# Shaping a minibinder to a leucine-rich repeat domain

A phenylalanine sits in a run of hydrophobic residues along a β-strand near the N-terminus of the target, a leucine-rich repeat domain-containing protein from Triparma. A 94-residue minibinder is modelled against this strand and the loops around it. All structures and binding effects described here are computed, and none has been measured.

Target sequence: MERMKQVTRVVFLLNITKVGDWACYNAPNLVVVDIPEGITNIGYAYFYCCSSLKEIKFPKSLTSIGEASFQSCSSLEQVDLLHTKVQELGDYAFYFCTSLREVKIPDSLQTFGYDVFCKCSNLVPSDIGIGYGHDVSKVVAYLRSIQ

Starting binder sequence: EPNLVELQIVERDGKFYLKKNTSLKLKSGKEIDGNEESEIKSDYIADIMLYAAFDVFDIAGDDIDSFIILLTDKDGNKYRADVTKSEITLKDLN

The phenylalanine is target Phe12. In the starting model, the binder's strand 6 runs beside target Arg9 to Leu13, joined to it by backbone hydrogen bonds. The binder's first helix lies across Phe12 and reaches the loops around target Met4 and Ala23.

Each candidate carries one or more substitutions in the binder and is compared with the parent sequence, the best design up to that point.

## 1. Candidate L90F

Binder Leu90, in strand 6, forms backbone hydrogen bonds with target Val11 and Leu13, while its side chain rests against Phe12 and Leu14. L90F replaces it with a larger, aromatic residue.

The candidate is a poorer predicted binder, and the parent sequence stays. Phe90 keeps those contacts and also reaches target Val10. In the helix, binder Leu50 picks up target Cys24, but binder Phe57 loses target Gln6. The ring may nudge the helix out of its preferred position, so touching more of the target need not mean fitting it better.

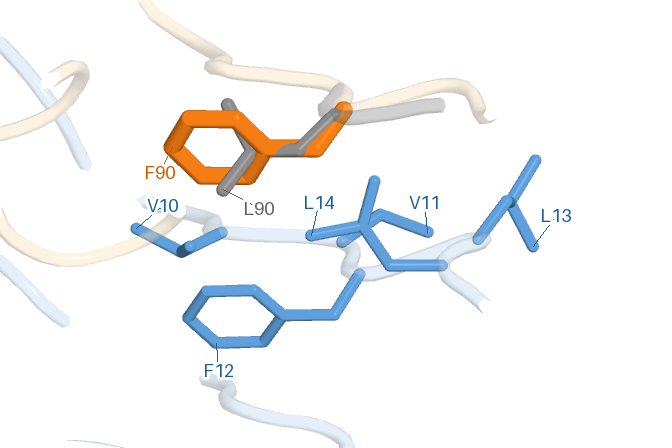
L90F is shown with the old side chain in gray, the new one in orange, and target residues Val10 to Leu14 in blue. In every panel, a dashed line is a polar contact in that particular model; the text goes by what most predictions agree on, which may be fewer bonds.

## 2. Candidate D62E

Binder Asp62, in a loop, hydrogen-bonds to target Gln6. D62E keeps the negative charge and lengthens the side chain by one carbon.

The modelled interface is about as good as before, and the substitution is not kept. Glu62 only grazes Gln6. Binder Lys85 gains a backbone hydrogen bond with target Val7, while binder Glu87 loses its salt bridge to target Arg9. Either these changes cancel or the bond to Gln6 is worth little.

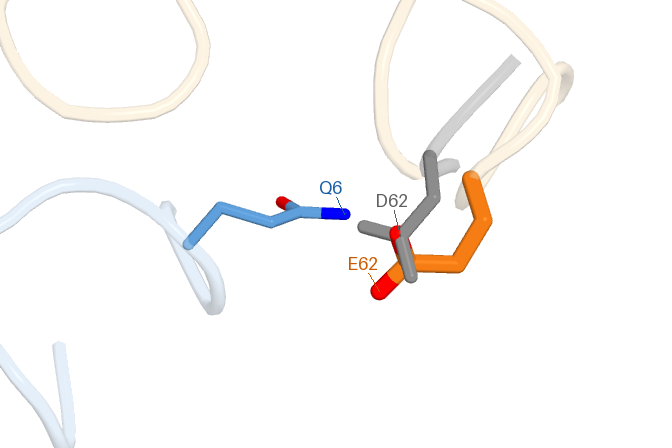
D62E is shown beside target Gln6.

## 3. Candidate L90P

L90P puts proline in place of binder Leu90, which pairs with the backbone of target Val11 and Leu13 and touches Phe12 and Leu14.

This candidate ranks far lower and is discarded. No reliable bound arrangement emerges, so new contacts cannot be described. Proline has no amide hydrogen to donate, and its ring restricts the backbone. It probably interrupts the strand pairing as well as removing leucine's hydrophobic reach.

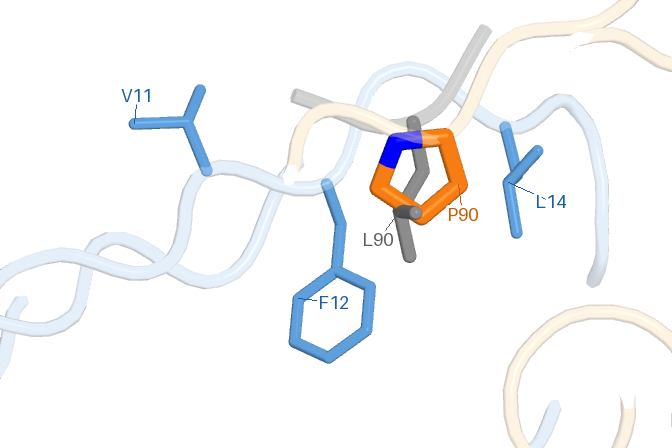
L90P is shown with target Val11, Phe12 and Leu14.

## 4. Candidate T89I

Binder Thr89 points from the opposite face of strand 6 and lies against target Val11 and Leu13. T89I exchanges its hydroxyl group for more hydrocarbon.

The modelled interface improves, and T89I enters the parent sequence. Ile89 touches the same target residues. Binder Asp92 gains a backbone hydrogen bond with Leu13 and binder Asp47 settles against target Tyr46, although binder Glu87 loses touch with Val11. Isoleucine retains the β-branching that suits a strand, and it is probably a better match for these nonpolar neighbors.

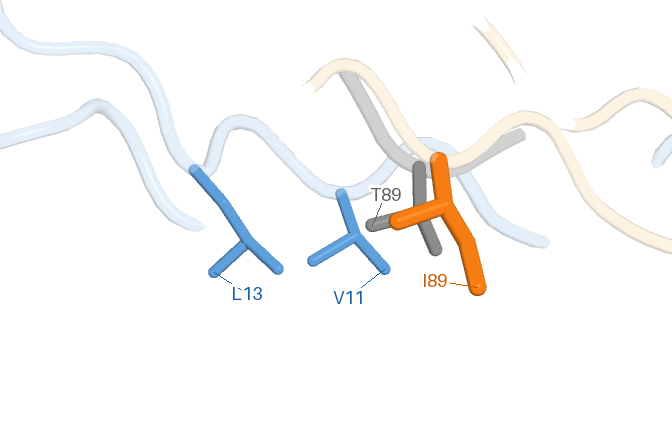
T89I is shown with target Val11 and Leu13.

## 5. Candidate Y44L+Y51N

Binder Tyr44, in a loop, covers target Lys18, Val19 and Gly20. Binder Tyr51, in the first helix, touches target Ala23 and hydrogen-bonds to the backbone of Asp21. Both rings give way to smaller side chains.

The pair underperforms in silico and is dropped. Leu44 reaches only Lys18, and Asn51 trades the tyrosine's contacts for a hydrogen bond to target Arg3. Reduced coverage of the target loop from Lys18 to Ala23 is a plausible cause, though the loss cannot be divided between the substitutions.

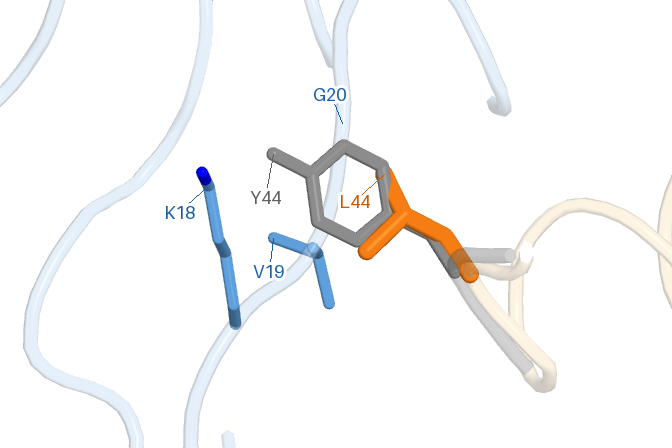
Y44L is shown with target Lys18, Val19 and Gly20.

## 6. Candidate Y51F+G61Y+D62N

Y51F removes the hydroxyl through which binder Tyr51, lying against target Ala23, bonds to Asp21. G61Y enlarges a loop residue with no steady target contact. D62N neutralizes the binder's partner for target Gln6.

The ranking hardly moves, so the parent sequence is retained. Phe51 still touches Ala23, Asn62 still bonds to Gln6, and Tyr61 finds no lasting partner. Binder Asp47 no longer leans on target Tyr46. Unless the effects offset one another, both the hydroxyl at position 51 and the charge at position 62 appear dispensable.

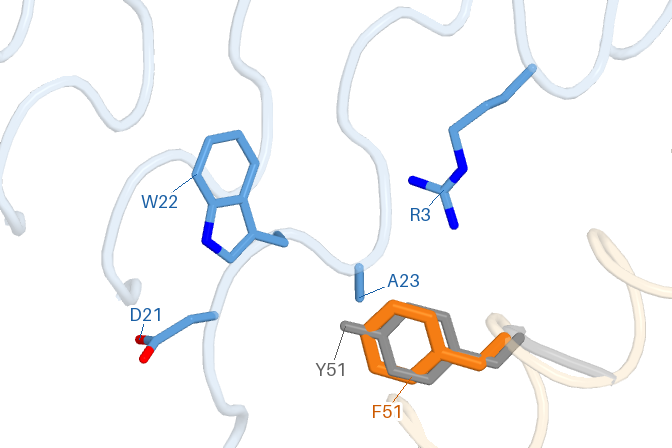
Y51F is shown with target Arg3, Asp21, Trp22 and Ala23.

## 7. Candidate L50Q

Binder Leu50 extends from the first helix onto target Phe12. L50Q substitutes a polar side chain of similar size.

The result is a much poorer predicted binder, with no dependable model of the complex, and it is set aside. An amide buried against an aromatic ring gives up hydrogen bonds to water and may find no replacements. This single substitution suggests that the helix needs a hydrophobic residue here.

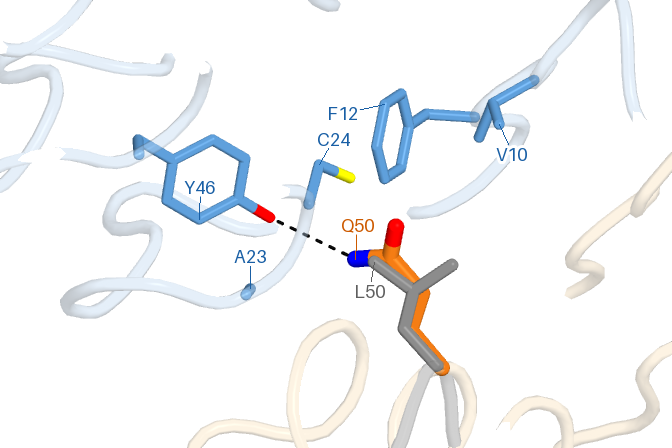
L50Q is shown with target Val10, Phe12, Ala23, Cys24 and Tyr46.

## 8. Candidate Y44R+L90V

Y44R places a positive charge where binder Tyr44 covers target Lys18 to Gly20. L90V shortens the strand residue that touches target Phe12 and Leu14.

The modelled interface deteriorates sharply, leaving the binder's placement uncertain, and neither substitution is kept. Arginine may repel Lys18, and valine may be too short to fill leucine's space. Either could be responsible, but a close requirement for shape at position 90 would also agree with the phenylalanine and proline results.

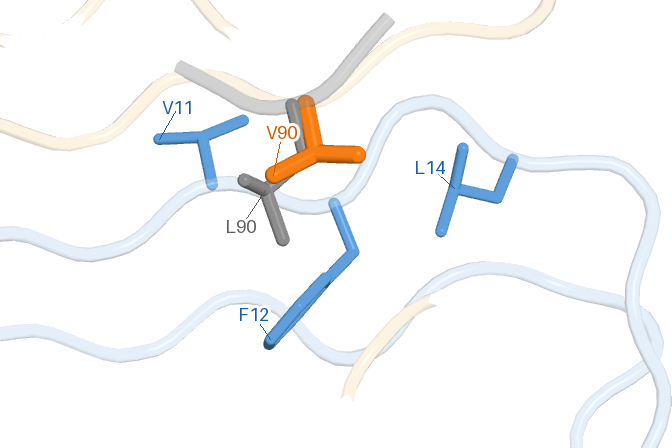
L90V is shown with target Val11, Phe12 and Leu14.

## 9. Candidate F54Y

Binder Phe54, in the first helix, rests against target Arg3 and Met4. F54Y adds a hydroxyl to its ring.

The candidate ranks about level with the parent sequence, which remains in place. Tyr54 keeps the old contacts, reaches target Ala23 and hydrogen-bonds to its backbone. Binder Asp47 loses its close fit against target Tyr46. The new bond may only repay the cost of taking the hydroxyl out of water.

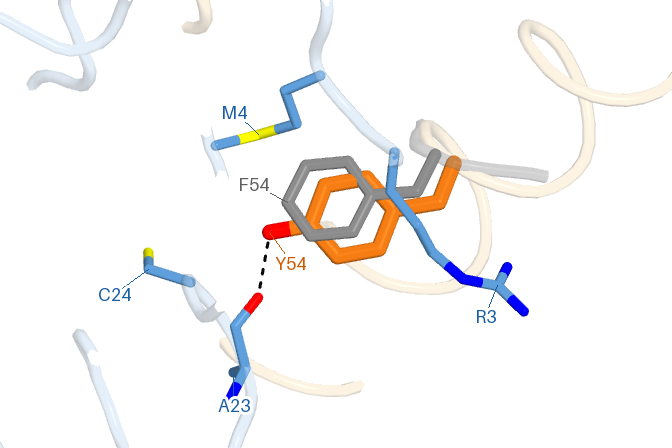
F54Y is shown with target Arg3, Met4, Ala23 and Cys24.

## 10. Candidate F54R+I68T+S86T

F54R replaces the binder ring next to target Arg3 and Met4 with a long, charged side chain. I68T alters a strand 4 residue that has no steady target contact. S86T adds a methyl group to a loop residue whose backbone bonds to target Thr8 and Arg9.

Together they outperform the parent sequence in silico, and all three are carried forward. Arg54 lies along target Met4 and Tyr25 and hydrogen-bonds to the backbone of Ala23 and Tyr25. Thr86 preserves serine's bonds, and Thr68 stays clear of the target. Binder Phe57 gains Met4, while binder Asp47 again eases away from target Tyr46.

Arginine is well suited to donating hydrogen bonds to backbone carbonyls, and it reaches Tyr25, which tyrosine does not. That is a plausible source of the gain, but no candidate tests F54R alone.

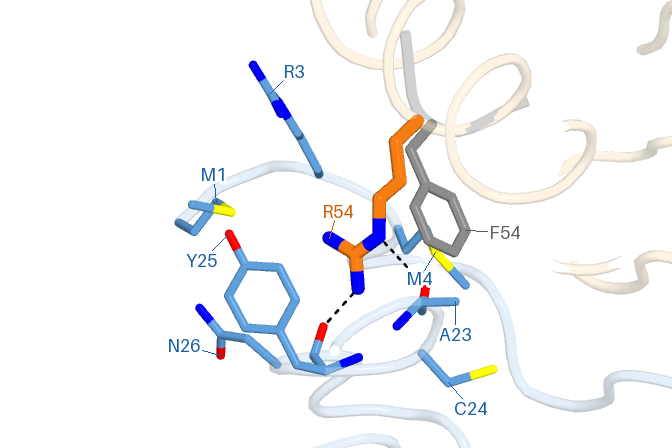
F54R is shown with nearby target residues, including Arg3, Met4, Ala23 and Tyr25.

## 11. Candidate A46L

Binder Ala46, a turn of helix before Leu50, touches target Phe12 with its methyl group. A46L supplies a larger hydrophobic side chain.

The candidate underperforms badly in silico and is rejected. Its bound position cannot be modelled with confidence. Alanine probably lets the helix approach Phe12 closely, whereas leucine would wedge the surfaces apart. Hydrophobicity is apparently of no use here without the room to accommodate it.

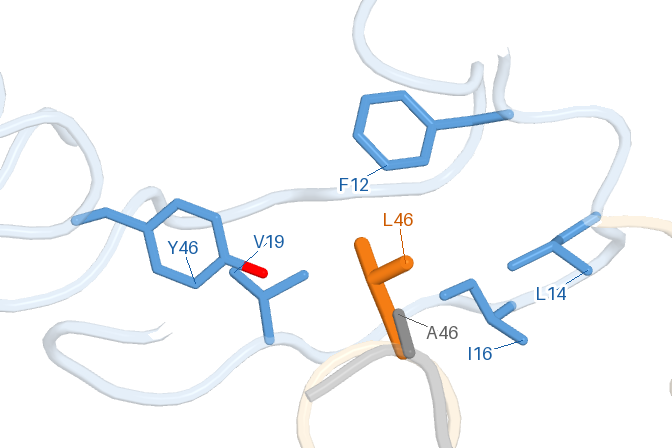
A46L is shown with target Phe12, Leu14, Ile16, Val19 and Tyr46.

## 12. Candidate L7F+Y44S+F57Y

L7F enlarges a binder strand 1 residue with no steady target contact. Y44S removes the ring over target Lys18 to Gly20. F57Y adds a hydroxyl to a helix residue that touches target Met4 and Val7.

This combination ranks far below the parent sequence and goes no further. Ser44 scarcely reaches its loop, and neither Tyr57 nor Phe7 holds a contact with the target. A new salt bridge between binder Asp43 and target Lys18 does not make up the difference. Lost packing at both ends of the helix is the likely cause, although an effect of L7F on the fold cannot be excluded.

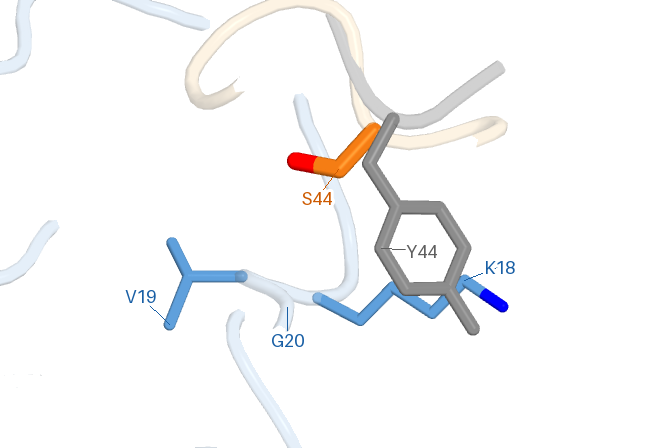
Y44S is shown with target Lys18, Val19 and Gly20.

## 13. Candidate T86V+D92E

Binder Thr86 bonds through its backbone to target Thr8 and Arg9. Binder Asp92, at the far end of the paired segment, bonds to the backbone of target Leu13 and touches Leu14. T86V swaps a hydroxyl for a methyl group, and D92E lengthens the acid.

The modelled interface deteriorates, so the parent sequence stands. Yet both positions keep their contacts, and Glu92 also touches target Asn15 and bonds to its backbone. The contacts do not explain this result.

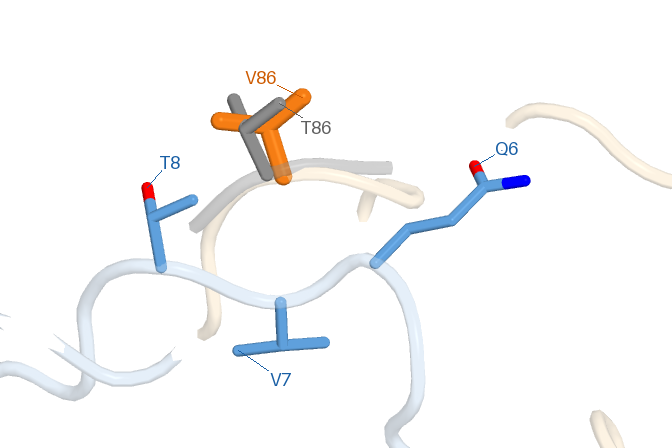
T86V is shown with target Gln6, Val7 and Thr8.

## 14. Candidate Y51M+R54M

Binder Tyr51 engages target Asp21 and Ala23, while binder Arg54 spans Met4, Ala23 and Tyr25. Both become methionine, which is flexible and largely nonpolar.

The double substitution gives a poorer predicted binder and is not adopted. Met51 only brushes target Arg3, Met54 rests on Arg3, and binder Phe57 loses target Met4. Neither methionine engages the loop from Asp21 to Tyr25. Losing that hold probably matters, though the share of each position is unknown.

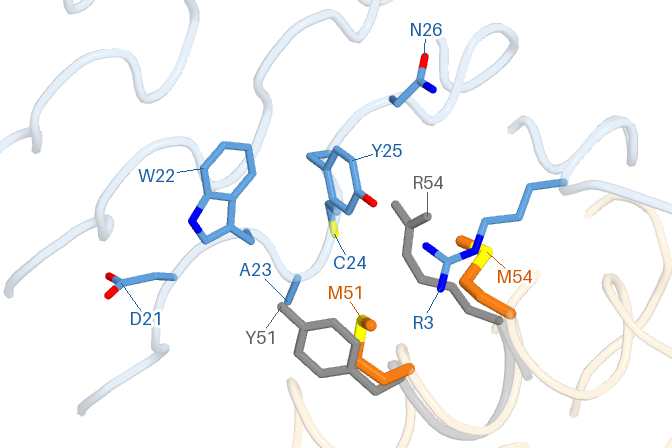
Y51M and R54M are shown with target Arg3 and the loop from Asp21 to Asn26.

## 15. Candidate E87R+I88T+D92I

All three substitutions fall in strand 6. E87R reverses the charge of the binder's salt-bridge partner for target Arg9. I88T makes a more polar residue of Ile88, which touches target Met4 and Val7 and pairs with the backbone of Arg9 and Val11. D92I removes the acid beside target Leu13 and Leu14.

The candidate ranks much lower, yields no trustworthy bound structure, and is abandoned. Repulsion from Arg9 and weaker hydrophobic packing at position 88 are both reasonable explanations. The individual effects, including that of D92I, remain unresolved.

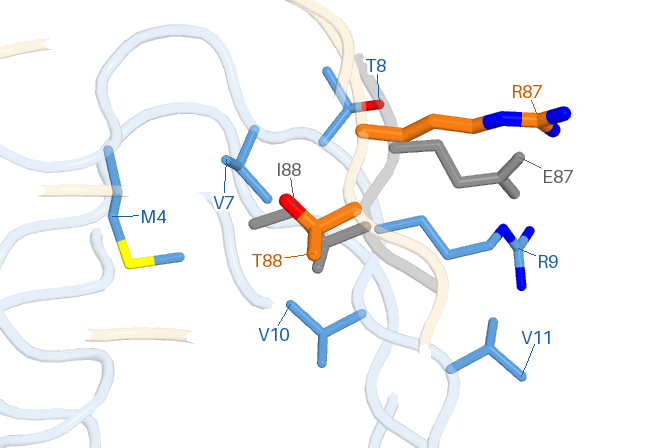
E87R and I88T are shown with target Met4 and Val7 to Val11.

## 16. Candidate D62L+K85L

Binder Asp62 hydrogen-bonds to target Gln6, and binder Lys85 now forms a backbone hydrogen bond with target Val7. Both charged loop residues become leucine.

This candidate is a better predicted binder and becomes the parent sequence. Leu62 lies against Gln6 in place of the hydrogen bond, and Leu85 preserves the backbone bond. Binder Lys91 also comes into contact with target Leu13. Nonpolar residues may be easier to bury at this edge, which would fit the apparent indifference to charge at position 62. Neither leucine can be credited alone.

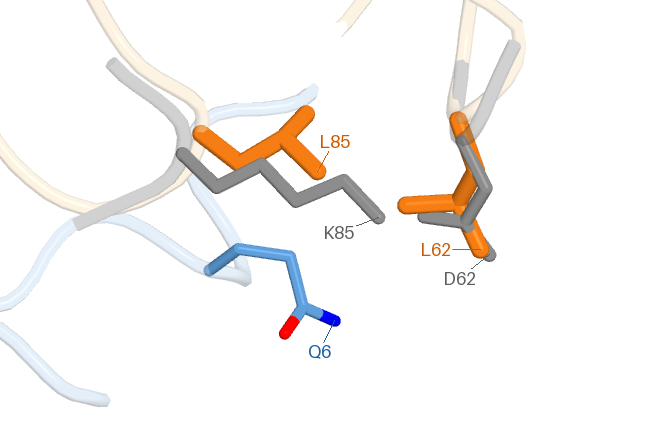
D62L and K85L are shown near target Gln6.

## The resulting design

The best design overall carries F54R+D62L+I68T+K85L+S86T+T89I. It ranks far higher than the starting binder, and its interface is predicted with confidence.

Final binder sequence: EPNLVELQIVERDGKFYLKKNTSLKLKSGKEIDGNEESEIKSDYIADIMLYAARDVFDIAGLDIDSFTILLTDKDGNKYRADVTLTEIILKDLN

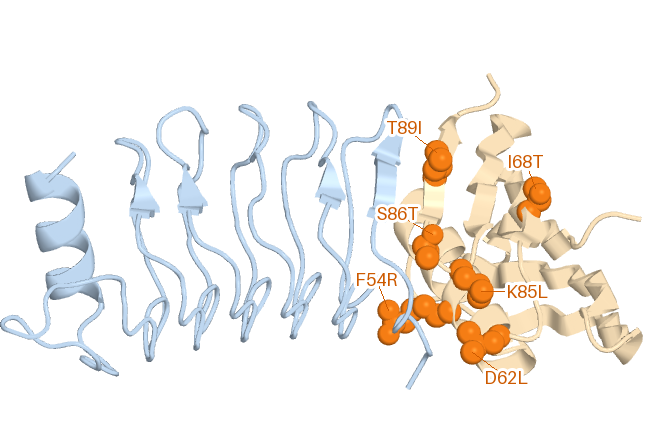
The whole final complex is shown with the target in pale blue, the binder in pale orange, and the side chains that differ from the start as orange spheres.

## What this target wants from a binder

The predictions favor an unbroken binder strand paired with target Arg9 to Leu13, and a closely fitted hydrophobic surface around Phe12. That surface uses a small residue at binder position 46 and leucines at 50 and 90. Isoleucine at 89 suits target Val11 and Leu13, the only gain traced to a single substitution. Extra bulk at 46 or 90, a polar amide at 50 and proline at 90 are all disfavored.

Around this core, the evidence comes mostly from combined substitutions and is less certain. The models favor keeping Tyr44 over target Lys18 to Gly20, an aromatic ring at 51 against Ala23, and Phe57 and Ile88 against Val7. They also favor an acid at 87 facing Arg9, arginine at 54 reaching the backbone of Ala23 and Tyr25, and leucines at 62 and 85 as a pair. Removing the rings at 44 and 51 or placing positive charges opposite target Arg9 and Lys18 accompanies poorer predicted binding and is best avoided.